# Mutating a minibinder against a Lactobacillales methyltransferase

The target was a methyltransferase from Lactobacillales.

Target sequence: MTENQQQYDVFADVYEILFDDSLYLSWFTFATETMQAFDKFIEGQDYWLDLGAGGGQFAILMAQAGYPIKGLDLSEKMVAAAKANAKEAKLDLEFWQDDMTTFELRDQAAVISCFCDTFNYLADANAVKTTFTHIYQQLQDGGIFMFDVHSIHQINDIYPETSFVVEWDDAVFTWTSDQFRGENTIDHTINVFVQNTDDNNYQRFEEMHYEQTLPIEAYQEILTQVGFKNIRVTADFGQDAPDESSKRIFFSAQK

Starting binder sequence: MRRRLRVVVLATGEEVEPSDEREMLLTGLFDRLLGTEDIREIRIILELFRAVIEGFAERQRAR

All structures and effects described here were predicted by computation, and however plausible, none was checked by experiment.

## The first helix and the contact with target Y121

We began with L26Q and R32L in the binder's first helix, and predicted affinity fell sharply. L26 had only grazed the target's W168, R32 had no lasting contact, and the mutant could not be placed with confidence. Either substitution could have been responsible, so we kept the starting design as our reference.

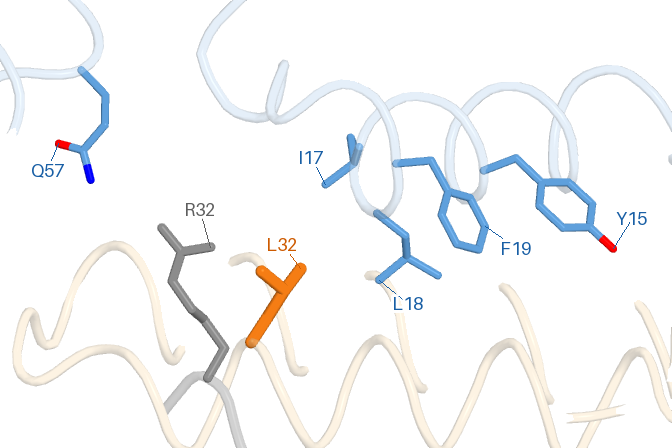
Binder mutation R32L near target Y15, I17, L18, F19 and Q57, with the old side chain gray, the new one orange and target residues blue. In every panel, a dashed line is a polar contact in that particular model; some don't hold up in repeat predictions, and the text doesn't count them.

R2Q with R43T left predicted affinity about the same. In the second helix, R43 had formed a salt bridge with target D117 and hydrogen bonds to T118, Y121 and the C116 backbone. Threonine retained only the bond to Y121, while Q2, in the opening loop, gained contact with target D169. New contacts may have offset the losses, but the reference stayed.

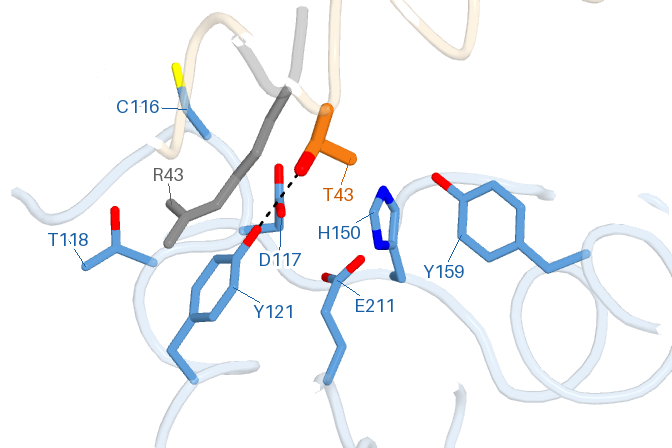
Binder R43T among target C116, D117, T118, Y121, H150 and Y159.

On its own, T27V was expected to reduce affinity, and we set it aside. This first-helix threonine had hydrogen-bonded to target W168, and the valine mutant had no reliable pose. Valine is similar in shape but lacks the hydroxyl, which suggested that the hydrogen bond mattered.

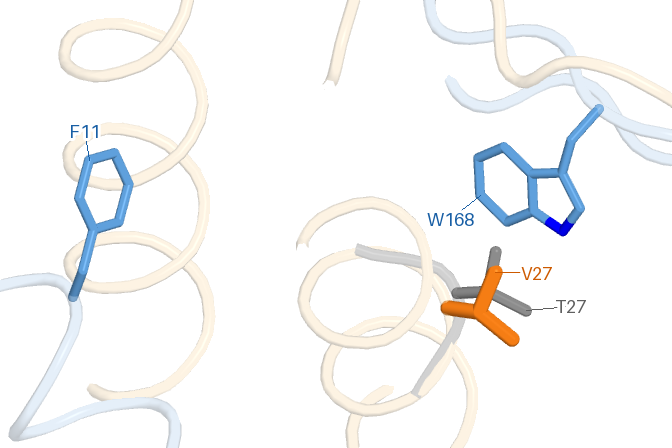
Binder T27V beside target F11 and W168.

With R22M, also in the first helix, predicted affinity rose sharply. Neither side chain touched the target consistently, so local contacts offered no explanation. Farther away, binder F56 and R59 settled against target F11, while L5 lost target V166 and F49 lost target F164. The effect was presumably indirect, and this mutant became the reference.

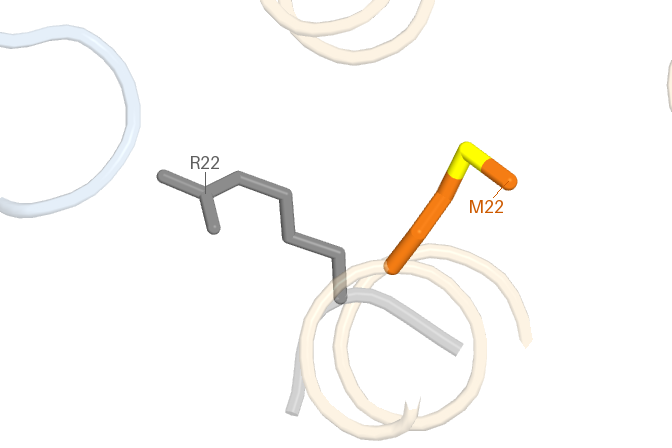
Binder R22M, with no target residue near enough to draw.

## The target's sheet and neighbouring helices

R6L with F30Q came out behind in the prediction and was dropped. On the binder's strand, L6 kept the backbone hydrogen bond to target E167 but lost arginine's salt bridge, and neighbouring strand pairings shifted. In the first helix, F30 had nestled against target W168, A171, F173 and V192, whereas glutamine reached only W168 and V192. A polar amide probably suited that hydrophobic patch poorly, although the strand change may also have contributed.

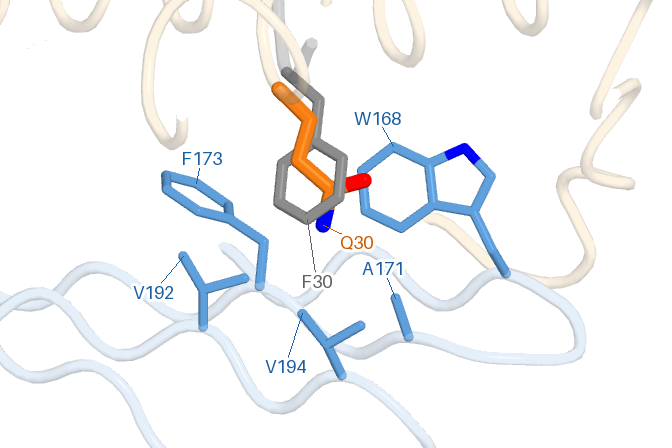
Binder F30Q facing target W168, A171, F173, V192 and V194.

The pair L25F and R50K was predicted to be tolerated, without displacing the reference. Phenylalanine lay against target F11, V14 and Y15, just as leucine had. In the second helix, lysine preserved the packing on target F164 and W175, gave up I158 and hydrogen-bonded to T162. Both substitutions conserved the general chemistry of their positions.

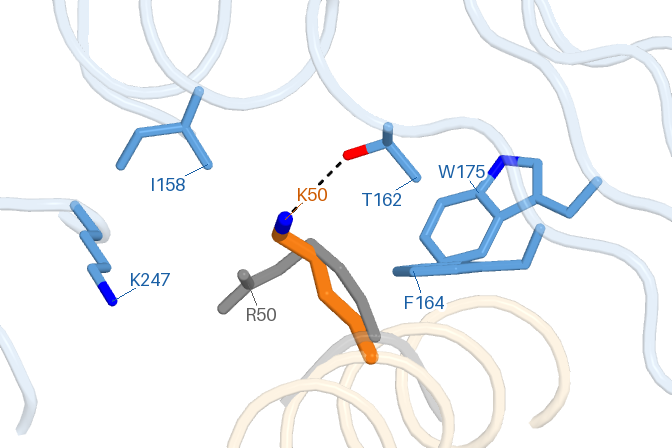
Binder R50K with target I158, T162, F164, W175 and K247.

Predicted affinity was much lower for L33R with E41Y, which we discarded. In the first helix, R33 traded leucine's packing on target F173 for a salt bridge with E207. In the second, Y41 touched target L23 as glutamate had. The salt bridge may have been poor compensation for hydrophobic contact, though tyrosine's bulk could also have hurt.

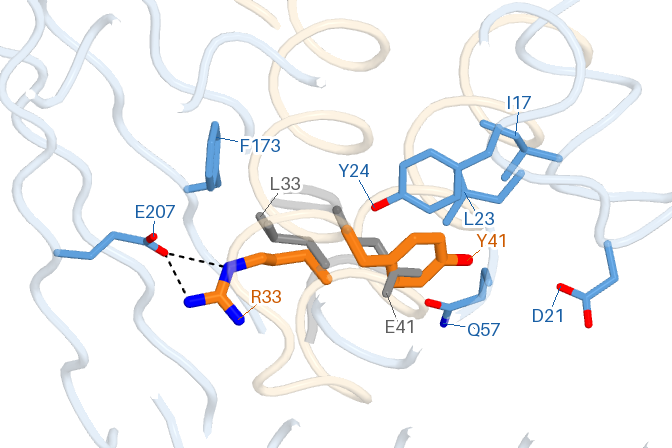
Binder E41Y and L33R with target I17, D21, L23, Y24, Q57, F173 and E207.

R3Q with I44M made no real difference to predicted affinity, so the reference held. Loop position 3 only brushed the target with either residue. In the second helix, methionine occupied isoleucine's pocket among target L23, Y24, W27 and C116, which apparently accepted either hydrophobic shape.

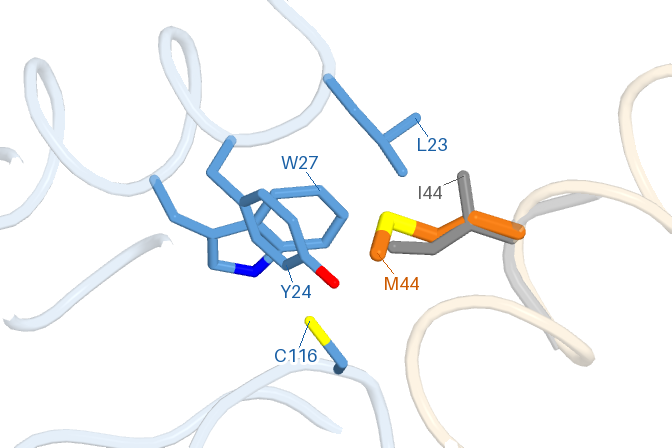
Binder I44M against target L23, Y24, W27 and C116.

The combination of R3W and R59E was predicted to be damaging and was not retained. Tryptophan, like arginine before it, scarcely reached target D169. Near the end of the second helix, R59 had rested on target F11, but the shorter glutamate hardly touched it. Arginine's long, positive side chain suits an aromatic face, making this a plausible, if unisolated, cause.

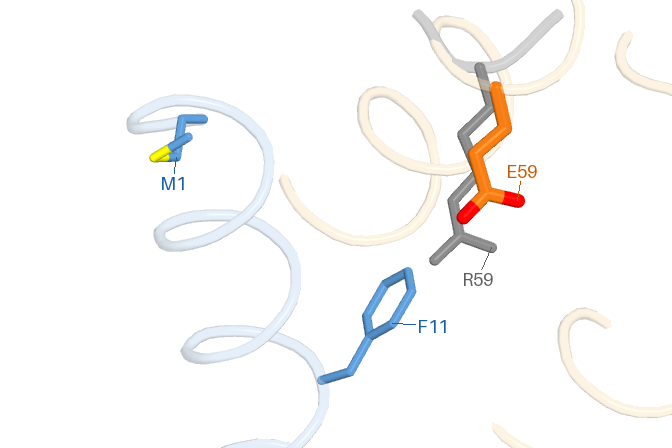
Binder R59E near target M1 and F11.

## Along the binder's helices and their connecting loop

I39M with E54F, both in the second helix, came out ahead in the prediction and gave us a new reference. Methionine maintained isoleucine's contact with target H209. E54 had lacked a steady partner in the previous reference, whereas phenylalanine packed against target T162. That added contact may have helped, but the mutations were not tested separately.

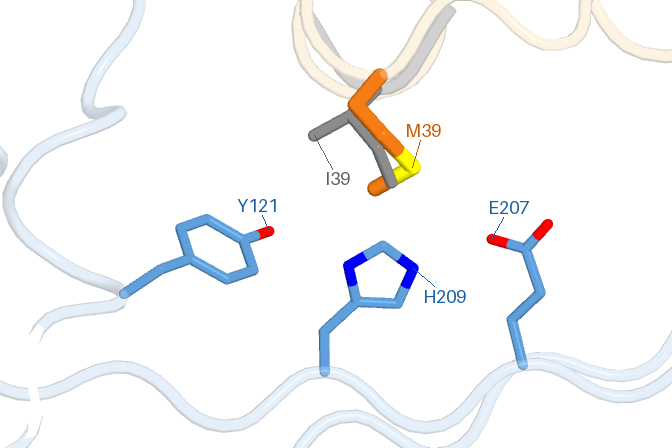
Binder I39M near target Y121, E207 and H209.

Introducing E21L and E58Q made predicted affinity fall steeply, and neither was kept. In the first helix, E21 had both touched and hydrogen-bonded to target Y15, while E58, in the second, sat near the similarly charged target E3. Relieving that repulsion might have seemed helpful, yet no dependable pose emerged. Losing the Y15 hydrogen bond was one possible reason.

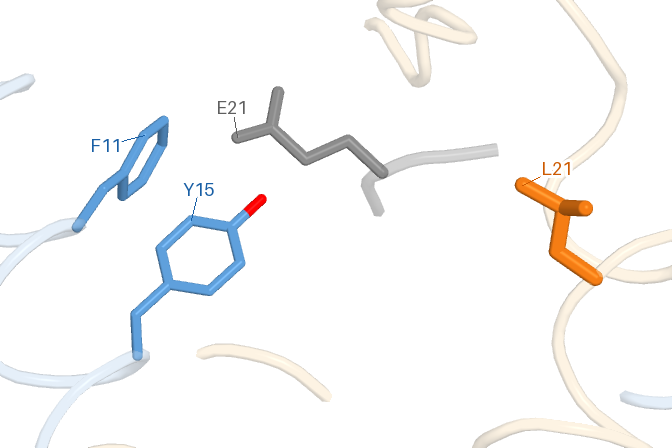
Binder E21L, laid onto the earlier design's pose, beside target F11 and Y15.

D38L with A62I was expected to reduce affinity greatly, leaving the reference unchanged. In the loop between the helices, D38 had touched target G54 and M78 and hydrogen-bonded to the G55 backbone. Leucine still packed there, against G55 and M78, but could not make that bond. Since position 62 had no consistent contact before or after, the lost polar anchor seemed the likelier cause.

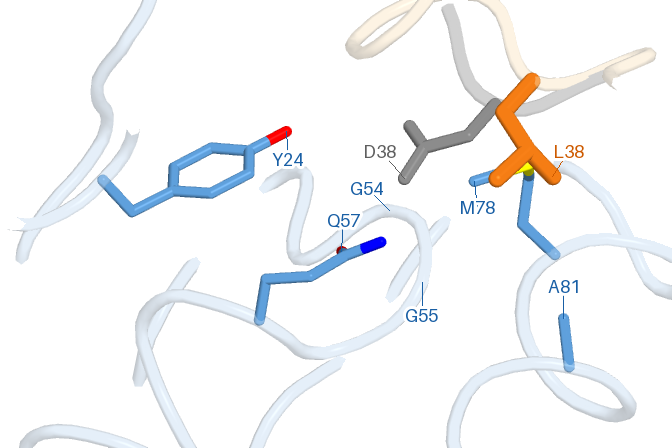
Binder D38L with target Y24, G54, G55, Q57, M78 and A81.

## The aromatic surface around target F173 and W168

F49M alone left predicted affinity essentially level and was not adopted. This second-helix phenylalanine had contacted target F164, W168 and F173. Methionine kept only F173, while binder V52 picked up target F11. The ring therefore appeared dispensable, at least when another hydrophobic residue replaced it.

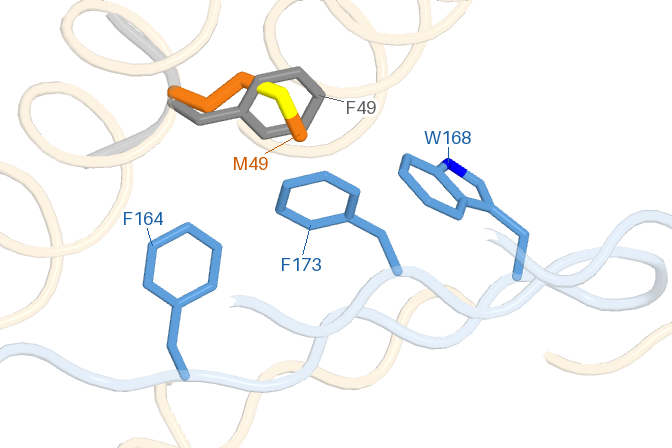
Binder F49M facing target F164, W168 and F173.

Combining R6K with F49M was likewise predicted to be neutral, and the reference stood. M49 again touched only target F173. K6 preserved the backbone hydrogen bond to target E167 but not the salt bridge, suggesting that this salt bridge was not essential.

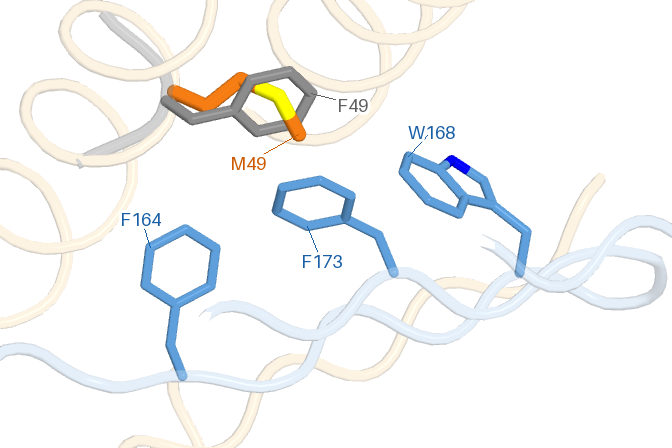
Binder F49M, from the mutant also carrying R6K, with target F164, W168 and F173.

L5V with L33F was expected to enhance affinity, and we carried both forward. In the opening loop, valine kept leucine's contact with target W168. F33 held on to target F173 and extended to E207, so unlike the earlier arginine, it reached farther without sacrificing aromatic packing. Binder E47 also gained a salt bridge with target R248, although it now lay near the like-charged D117. Credit could not be assigned to either mutation alone.

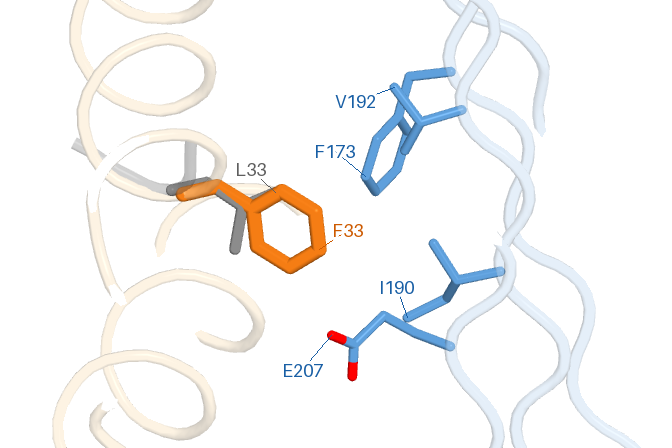
Binder L33F among target F173, I190, V192 and E207.

For V9L with L26V, predicted affinity was higher, and this mutant became the reference. Strand position 9 only skimmed target S163 and F164 with either side chain. V26, however, packed against target W168, which leucine had merely grazed. A compact hydrophobic residue may have fitted better there, consistent with the earlier loss involving glutamine, though neither change at position 26 was made alone.

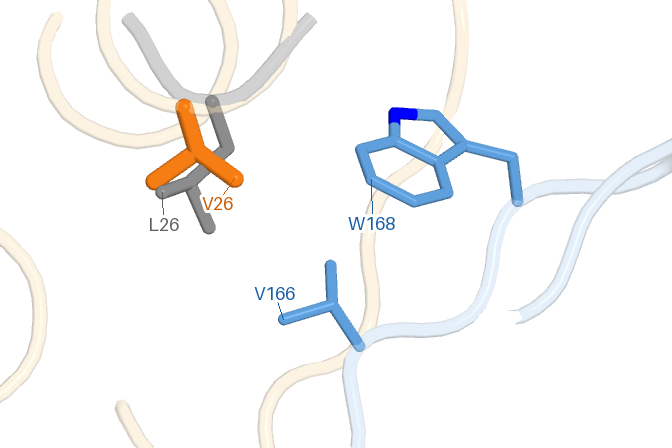
Binder L26V beside target V166 and W168.

## What this target wants from a binder

The best design carried L5V, V9L, R22M, L26V, L33F, I39M and E54F. Its predicted affinity was far higher than the starting design's, and its interface was modelled with confidence.

Final binder sequence: MRRRVRVVLLATGEEVEPSDEMEMLVTGLFDRFLGTEDMREIRIILELFRAVIFGFAERQRAR

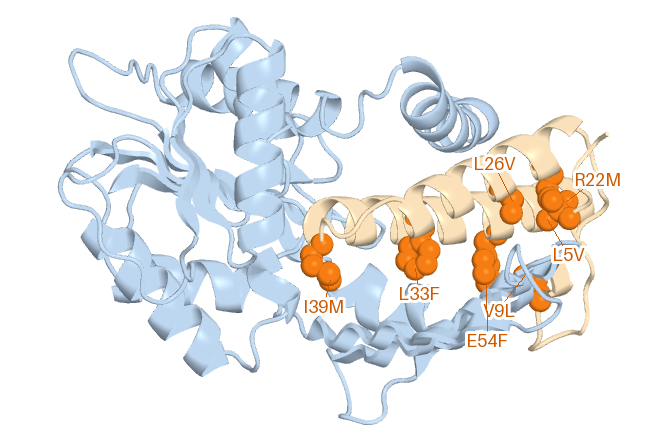
The final complex, with the target pale blue, the binder pale orange and side chains that differ from the start as orange spheres.

The predictions favored hydrophobic coverage of the target's sheet around F164, W168, F173 and V192. The binder supplied it with valine at 26, phenylalanines at 30, 33 and 54, and phenylalanine or methionine at 49, while residues 6, 8 and 10 paired with the target's strand through their backbones. Position 44 accepted isoleucine or methionine in the pocket by target W27, and methionine beat arginine at 22 for reasons that remained unclear.

Among the binder's polar residues, the predictions most directly supported a hydroxyl at 27 for target W168. Paired mutations also argued for keeping D38 against the target's G55 backbone, E21 near target Y15, and R59 on target F11. Binder R40 formed a salt bridge with target D50 in both the starting and final designs, but was never varied.

The changes to avoid, on this computed evidence, were removing those anchors and putting polar or charged side chains at binder positions 26, 30 or 33, bearing in mind that most of these warnings came from double mutants.